Editing a nanobody against a cupin domain

The starting design is a nanobody (VHH) modelled against a cupin type-2 domain-containing protein from leotiomyceta. The target sequence may be just one domain of that protein.

Target: MILLMKNLTMTTNHTNDPAASPSPLRRIVTGHSSTGKAIVTNDDVLCPVNFFDPSSLASSTDFGLTLLFRSEAEASSTDDSKTIASPASISISNTVPFRDPYKTAMQIVEPGHVNWRLLDLPPHSTAPLHRTTSVDLGVVLKGEVVLELDDGVERILKEHDSIVQRGTIHAWHNRTDSSVRMMFIILPSDAVISHDGQALDDVGIEV

Starting nanobody: QVQLVESGGGLVQPGRSLRLSCAASGYTIKYYLMAWYRQAPGKQRELVASILNPAMTNYADSVKGRFTISRDNGKNTVYLQMNSLKPEDTAVYYCNVPWEDYWGQGTQVTVSS

A model of the two together, with the target as the first chain:
């Protein structure tokens, strides 16, 4: 099983070392006691997972993925337990116990659910062009990344820059000698309808 | 209703080649990480190769330079080209969607003289 290391300090073993593994991160989850008091239910140090081998932690040359949160719906919601009626319909419950999404199987976009993740891009790497039926709320937490859209359109995002991806095809390029860390909140949406009336559904393309 | 069906396994001599195929149905694989795992008798299952697209692949050290993972999204199929086979490559090979936990039934590869 993947090693979870408590009390991990950020292992910047060498200042400006591009070979450093993606740093772990702390996640705190709150909830309520049986008497309604605000409490901490989870206080975890999460190590990024190797995107290409989820049984392993990410190294300095791997794409890292860390799943932080996935919303839950009430079991007695107006949706049947096995059906999520609309991809854009979201029902979030604070009464269902927190189910930790870390290292669980989870689609990038889950109809009816919000998810929150970190993505670590190693130096000189590309997350290639793809489109999801979602609104992705993102921020660059570390480093500098290039957004690519259609027709070679590119934009550089620096540390603390934000992005709202509105169902657009896109790629991320780390053209630097340092790792990049991005945070995303993924909200499912309806597909965008093109001028000719066709839905712009999920797509990944070979680059 | 998702099915992953592996084929192309068999008995081969060391140094020969095999090509495994994984045909998916009930699931469009185009946008997803796809992988091959293998499990030898008495051993833990291990990752062999994974692919998001031709430029983004990952291989176990033991197979680098000998095996090539590829995909044909038009046929909803993933391949594993296995060259220069060695006796230690003997295993059941499984097709998998790592982030969705979908597994095929496996196909036996036996490399022996």
């Amino acid at each position: 099983m993947i090693l979870l290391m408590k009390n991990l300090t950020m292992t910047t073993n060498h200042t400006n070392d591009p070979a450093a593994s993606p740093s772990p991160l702390r996640r705190i989850v709150t909830g309520h006691s049986s008497t309604g008091k605000a409490i901490v239910t989870n206080d975890d140090v999460l190590c990024p997972v190797n995107f290409f081998d989820p049984s392993s932690l990410a190294s300095s040359t791997d794409f890292g993925l860390t799943l932080l949160f996935r919303s839950e719906a009430e079991a007695s919601s107006t949706d049947d337990s096995k059906t999520i009626a609309s991809p854009a319909s979201i029902s979030i419950s604070n009464t269902v116990p927190f189910r930790d999404p870390y290292k669980t199987a989870m689609q990038i976009v889950e109809p009816g659910h919000v998810n929150w993740r970190l993505l670590d891009l190693p130096p000189h790497s590309t997350a290639p062009l793809h489109r999801t039926t979602s609104v992705d709320l993102g921020v660059v937490l570390k480093g500098e990344v290039v957004l690519e859209l259609d027709d070679g359109v590119e934009r550089i995002l620096k540390e603390h820059d934000s992005i709202v991806q509105r169902g657009t095809i896109h790629a991320w390029h780390n053209r630097t000698d340092s790792s990049v860390r991005m945070m995303f909140i993924i909200l499912p949406s309806d597909a965008v309808i093109s001028h000719d009336g066709q839905a712009l559904d999920d797509v990944g393309i070979e680059v | 209703q998702v099915q992953l069906v592996e084929s192309g396994g068999g008995l081969v001599q060391p140094g020969r080649s095999l090509r495994l195929s994984c045909a998916a149905s009930g699931y469009t694989i185009k946008y997803y990480l796809m992988a091959w795992y293998r499990q030898a008798p008495g051993k833990q299952r291990e990752l062999v190769a994974s692919i998001l697209n031709p430029a983004m692949t990952n291989y176990a050290d033991s197979v680098k330079g000998r095996f090539t993972i590829s995909r044909d999204n038009g046929k909803n199929t993933v391949y594993l080209q296995m060259n220069s086979l060695k006796p230690e490559d003997t295993a059941v090979y499984y097709c998998n969607v790592p982030w969705e936990d979908y597994w095929g039934q496996g196909t036996q590869v036996t490399v022996s003289s």

Every structure and binding outcome here comes from computation, with nothing measured. Residues are numbered sequentially along each chain, without an antibody numbering scheme.

The nanobody sits across the target's F51–P54 loop. L33 in CDR1 and L52, M56 and N58 in CDR2 gather around target F51 and F52, while binder S50 hydrogen-bonds to that F52's backbone. In CDR3, W99 rests against target V49, F51, P54 and L65, and E100 hydrogen-bonds to the backbone of target Q107. Binder Y31 reaches target D202–G204. Each round edits the baseline, the best design so far.

Round 1. With L52→D, the binder is predicted to bind far less strongly. This CDR2 leucine lies against target F51, and the aspartate variant cannot be placed reliably. Burying a charge beside an aromatic ring is probably costly, so the leucine stays.

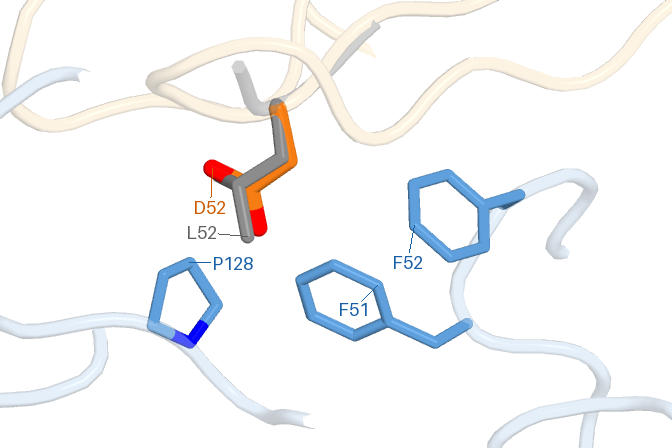
L52→D laid onto the earlier pose near target F51, F52 and P128, with the old side chain gray, the new one orange and target residues blue. In every panel, a dashed line is a polar contact in that particular model; the text goes by what most predictions agree on, which may be fewer bonds.

Round 2. N58→Y modifies CDR2, and predicted affinity holds about steady. Asparagine and tyrosine both touch target F52, and the larger ring finds no further partner. The baseline keeps N58.

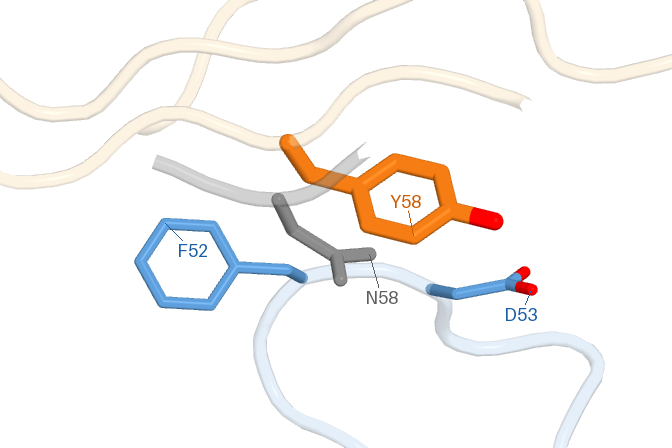
N58→Y beside target F52 and D53.

Round 3. P54→A + E100→W presumably makes the binder inferior to the baseline in predicted binding. Binder P54, in CDR2, touches target E206, and E100 bonds to target Q107's backbone. The variant has no dependable pose. Either a looser CDR2 or extra bulk in CDR3 could be responsible, and neither edit is kept.

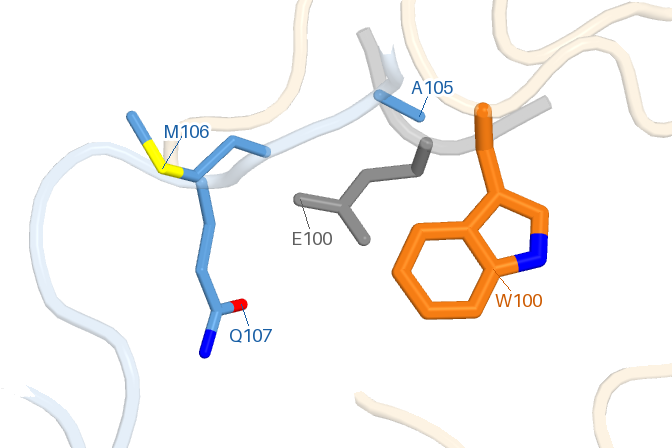
E100→W near target A105, M106 and Q107.

Round 4. L33→T weakens predicted binding. The leucine contacts both target F51 and F52, whereas the threonine variant's placement is uncertain. A shorter, more polar side chain likely covers those rings poorly. L33 stays.

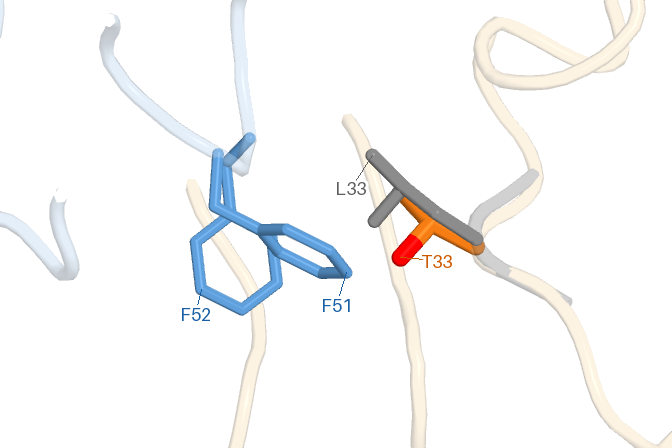
L33→T laid onto the earlier pose beside target F51 and F52.

Round 5. For M56→F, the computed call is better. The methionine lies among target F52, F63, A127 and P128, and phenylalanine keeps those contacts while adding F51. A flat, nonpolar ring seems well suited to this aromatic patch. Elsewhere, binder W99 gains target L67 and binder Y31 loses target G204. F56 joins the baseline.

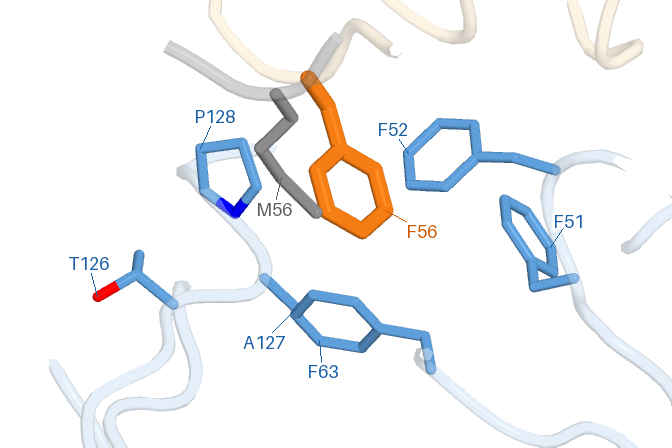
M56→F among target F51, F52, F63, A127 and P128.

Round 6. Compared with the baseline, the binder carrying L52→F shows essentially no change in predicted affinity. The new ring touches target F51, just as leucine does. Together with the aspartate result, this suggests that nonpolar character matters more here than size. L52 remains.

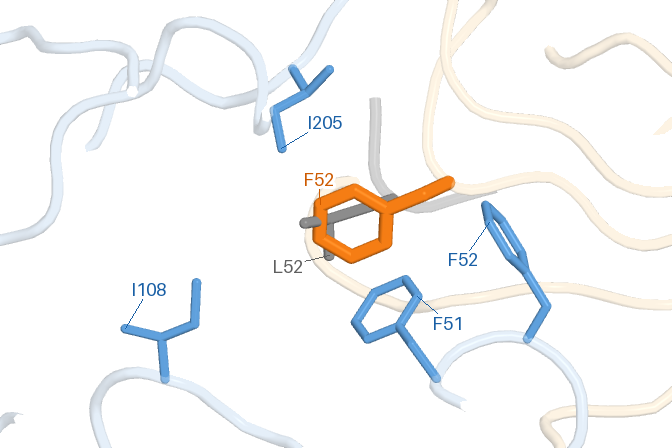
L52→F near target F51, F52, I108 and I205.

Round 7. Edited by E100→R, the binder is expected to bind about as strongly. In the current baseline, the glutamate only grazes target A105, M106 and Q107, and arginine settles against A105. Indifference to a charge reversal suggests that this position contributes little. E100 is retained.

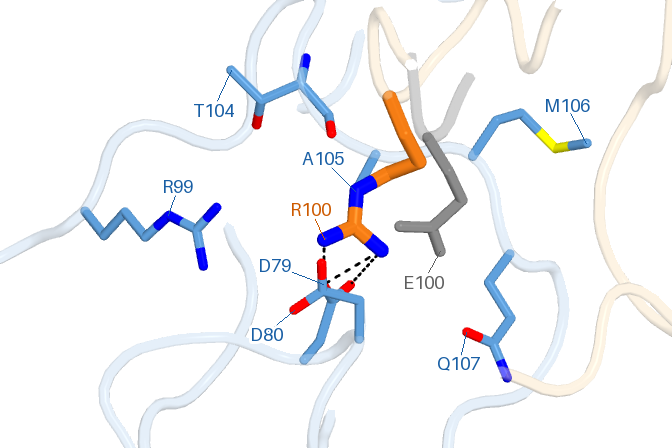
E100→R near target A105, M106 and Q107.

Round 8. K30→L + L33→G alters CDR1, and predicted affinity falls sharply. K30 only brushes target D202, while L33 covers target F51 and F52. No trustworthy pose emerges. Stripping away the leucine side chain is a plausible cause, given round 4, though the two effects cannot be separated. Both edits are dropped.

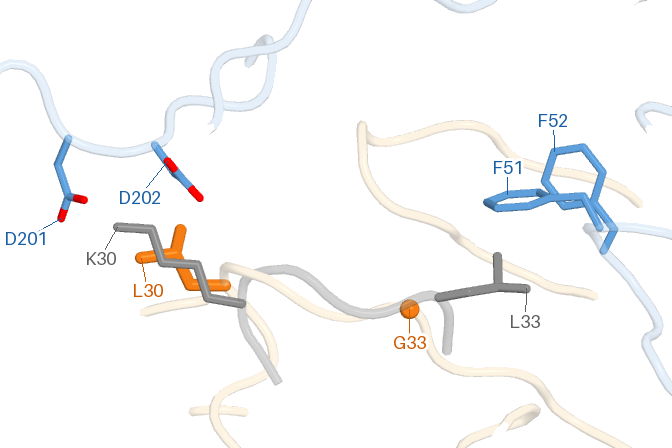
K30→L + L33→G laid onto the earlier pose near target F51, F52 and D202.

Round 9. W99→N makes the binder superior to the baseline in modelled binding. The tryptophan touches target V49, F51, P54, L65 and L67 and hydrogen-bonds to F51's backbone. Asparagine contacts target P54 and T104, and the whole pose shifts. Binder Y31 leaves target D202, gains a backbone-to-backbone hydrogen bond with target I108 and meets P111. Framework Y37 loses a hydrogen bond to target D53. The smaller residue may let the nanobody settle into a better fit, despite giving up hydrophobic contact. N99 is carried forward.

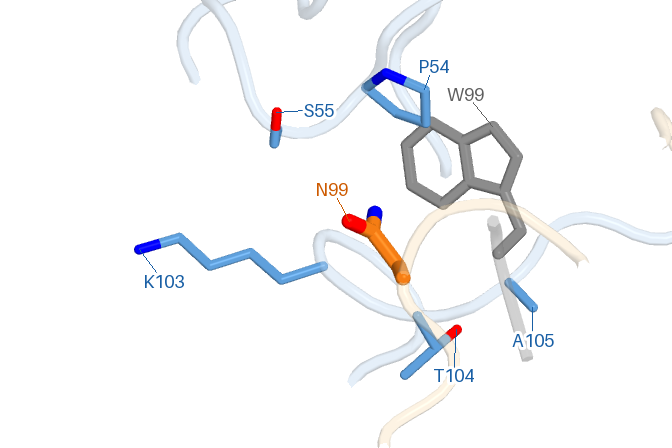
W99→N, with the old binder laid onto the new pose, near target P54, K103 and T104.

Round 10. K30→Y + Y32→K greatly weakens predicted binding. In the shifted pose, K30 forms a salt bridge with target D202, and Y32 lies against target Q107 and hydrogen-bonds to it. The pair of edits replaces both side chains, and the variant finds no convincing placement. Either loss could matter, and the baseline stands.

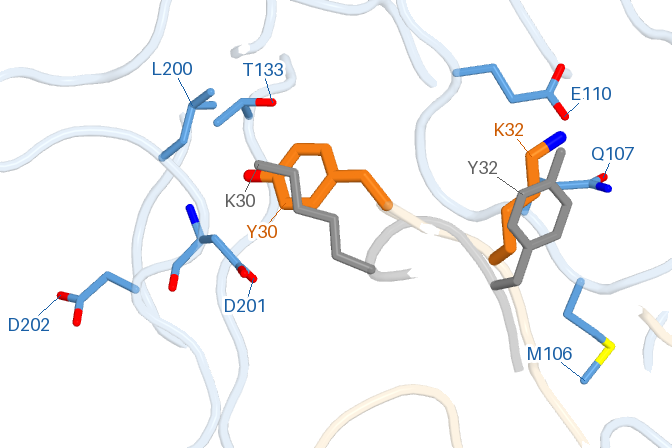
K30→Y + Y32→K near target Q107 and D202.

Round 11. On P98→L, the predicted call is far worse. This CDR3 proline meets target P54, and leucine keeps that contact while adding target F52. Binder K30 also gains contact with target D202, but Y32 loses its hydrogen bond to target Q107. These changes hardly explain so large a drop, though proline may be holding CDR3 in shape. P98 stays.

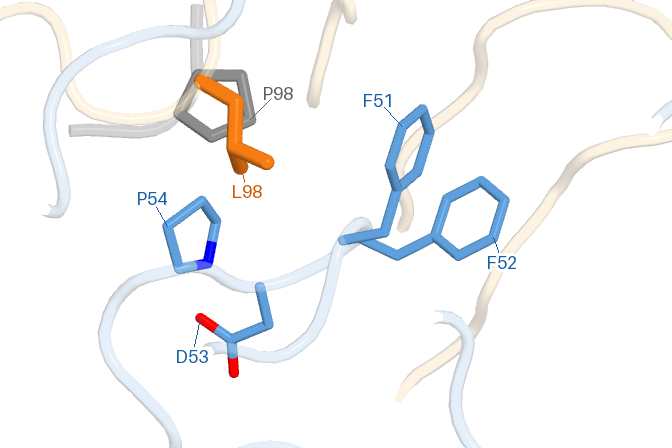
P98→L beside target F52 and P54.

Round 12. Relative to the baseline, the binder with L52→M + N53→I shows a large gain in predicted affinity. Methionine touches target F51 and I108, as the leucine does in this pose. N53 reaches only target G204, while isoleucine extends to P128, H130 and I205 as well. Binder Y31 also gains contact with target I108 and hydrogen bonds to T133 and D202. Better nonpolar filling is a likely explanation, although this round cannot divide the credit. Both edits enter the baseline.

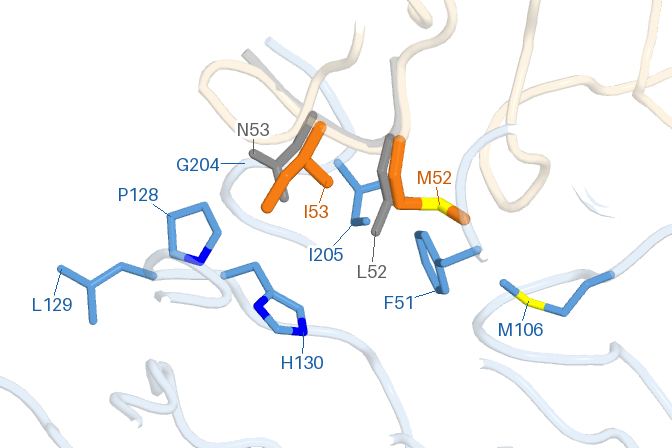
L52→M + N53→I near target F51, P128, H130, G204 and I205.

Round 13. Given I53→T, the binder is predicted to bind less strongly. Threonine keeps target G204 but lets go of P128, H130 and I205. Binder K30 loses its salt bridge to target D202, and Y31 loses contact with target Q107 and I108. Like the earlier asparagine, threonine seems too polar or compact to fill this space, which supports a real role for isoleucine. I53 is kept.

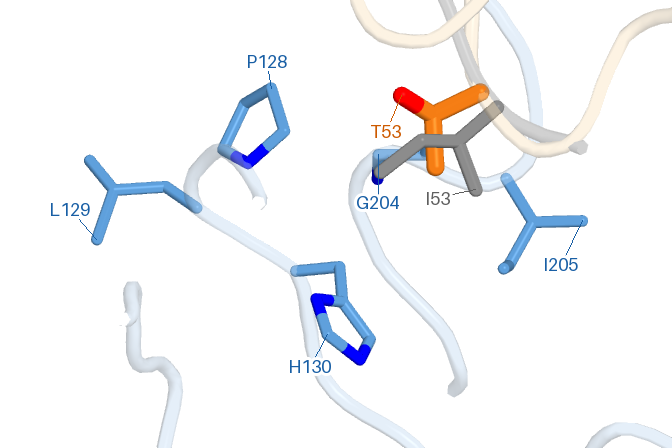
I53→T among target P128, H130, G204 and I205.

Round 14. With S50→I + F56→Y in CDR2, modelled affinity drops steeply. S50 hydrogen-bonds to the backbone of target F52, and F56 sits in the aromatic patch. The variant's pose is unreliable. Isoleucine cannot make the serine's bond, and tyrosine brings a hydroxyl to nonpolar surroundings, so either might be at fault. Neither is adopted.

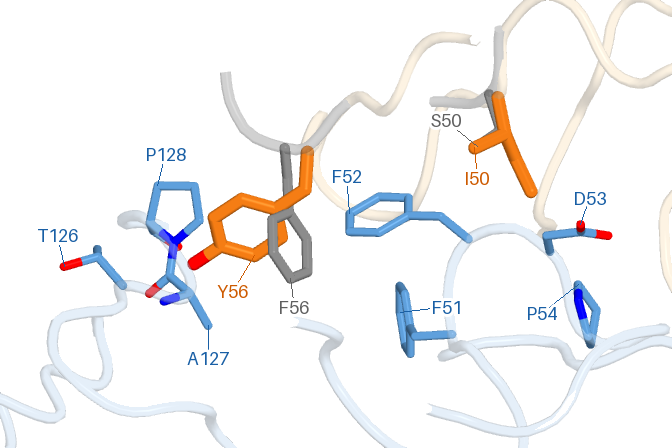
S50→I + F56→Y laid onto the earlier pose near target F51, F52, A127 and P128.

Round 15. Y32→G leaves the binder inferior to the baseline in predicted binding. Tyrosine rests against target A105 and Q107 and hydrogen-bonds to Q107, while glycine only skims M106 and Q107. Binder Y31 loses target Q107 and I108. Binder N99 trades target T104 for S55 and a bond to target P54's backbone, apparently too little to compensate. Y32 stays.

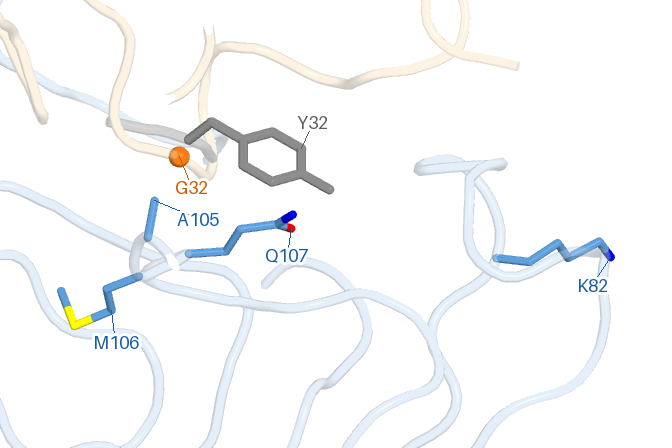
Y32→G near target A105, M106 and Q107.

The best design is the one from round 12, carrying L52→M + N53→I + M56→F + W99→N. Its interface is modelled with confidence, and it is predicted to bind far better than the start.

Final nanobody: QVQLVESGGGLVQPGRSLRLSCAASGYTIKYYLMAWYRQAPGKQRELVASIMIPAFTNYADSVKGRFTISRDNGKNTVYLQMNSLKPEDTAVYYCNVPNEDYWGQGTQVTVSS

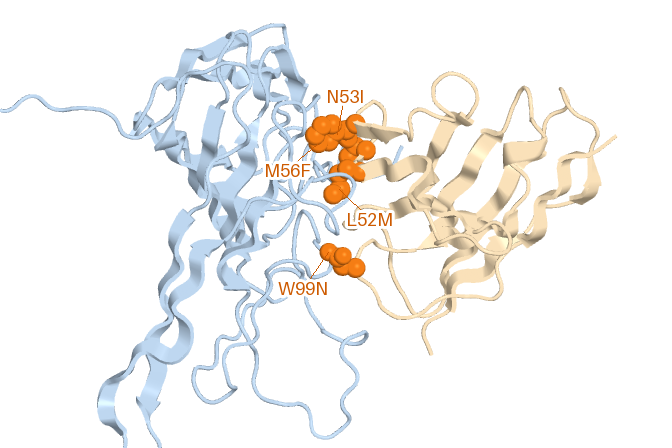
The final complex, with the target pale blue, the binder pale orange and the side chains that differ from the start as orange spheres.

For this target, the predictions favor nonpolar cover over its F51 and F52. On the binder, that means leucine at 33, phenylalanine at 56 and a hydrophobic residue such as methionine at 52. Isoleucine at 53 extends that cover toward target P128, H130 and I205.

Polar contacts surround this core in the favored model. Binder K30 pairs with target D202, Y32 bonds to target Q107, and S50 bonds to target F52's backbone. Binder Y31, never edited, lies along target Q107–V109 and bonds to T133 and D202. In CDR3, the predictions prefer proline at 98 and asparagine over tryptophan at 99, where it ends up bonding to target K103's backbone. Positions 58 and 100 each tolerate the single edit tried there.

The predictions argue against a negative charge at binder 52, small or polar residues at 33 and 53, and removing the ring at 32. They also caution against choosing side chains for contact alone, since W99 and L98 each touch more of the target than the residue favored in their place.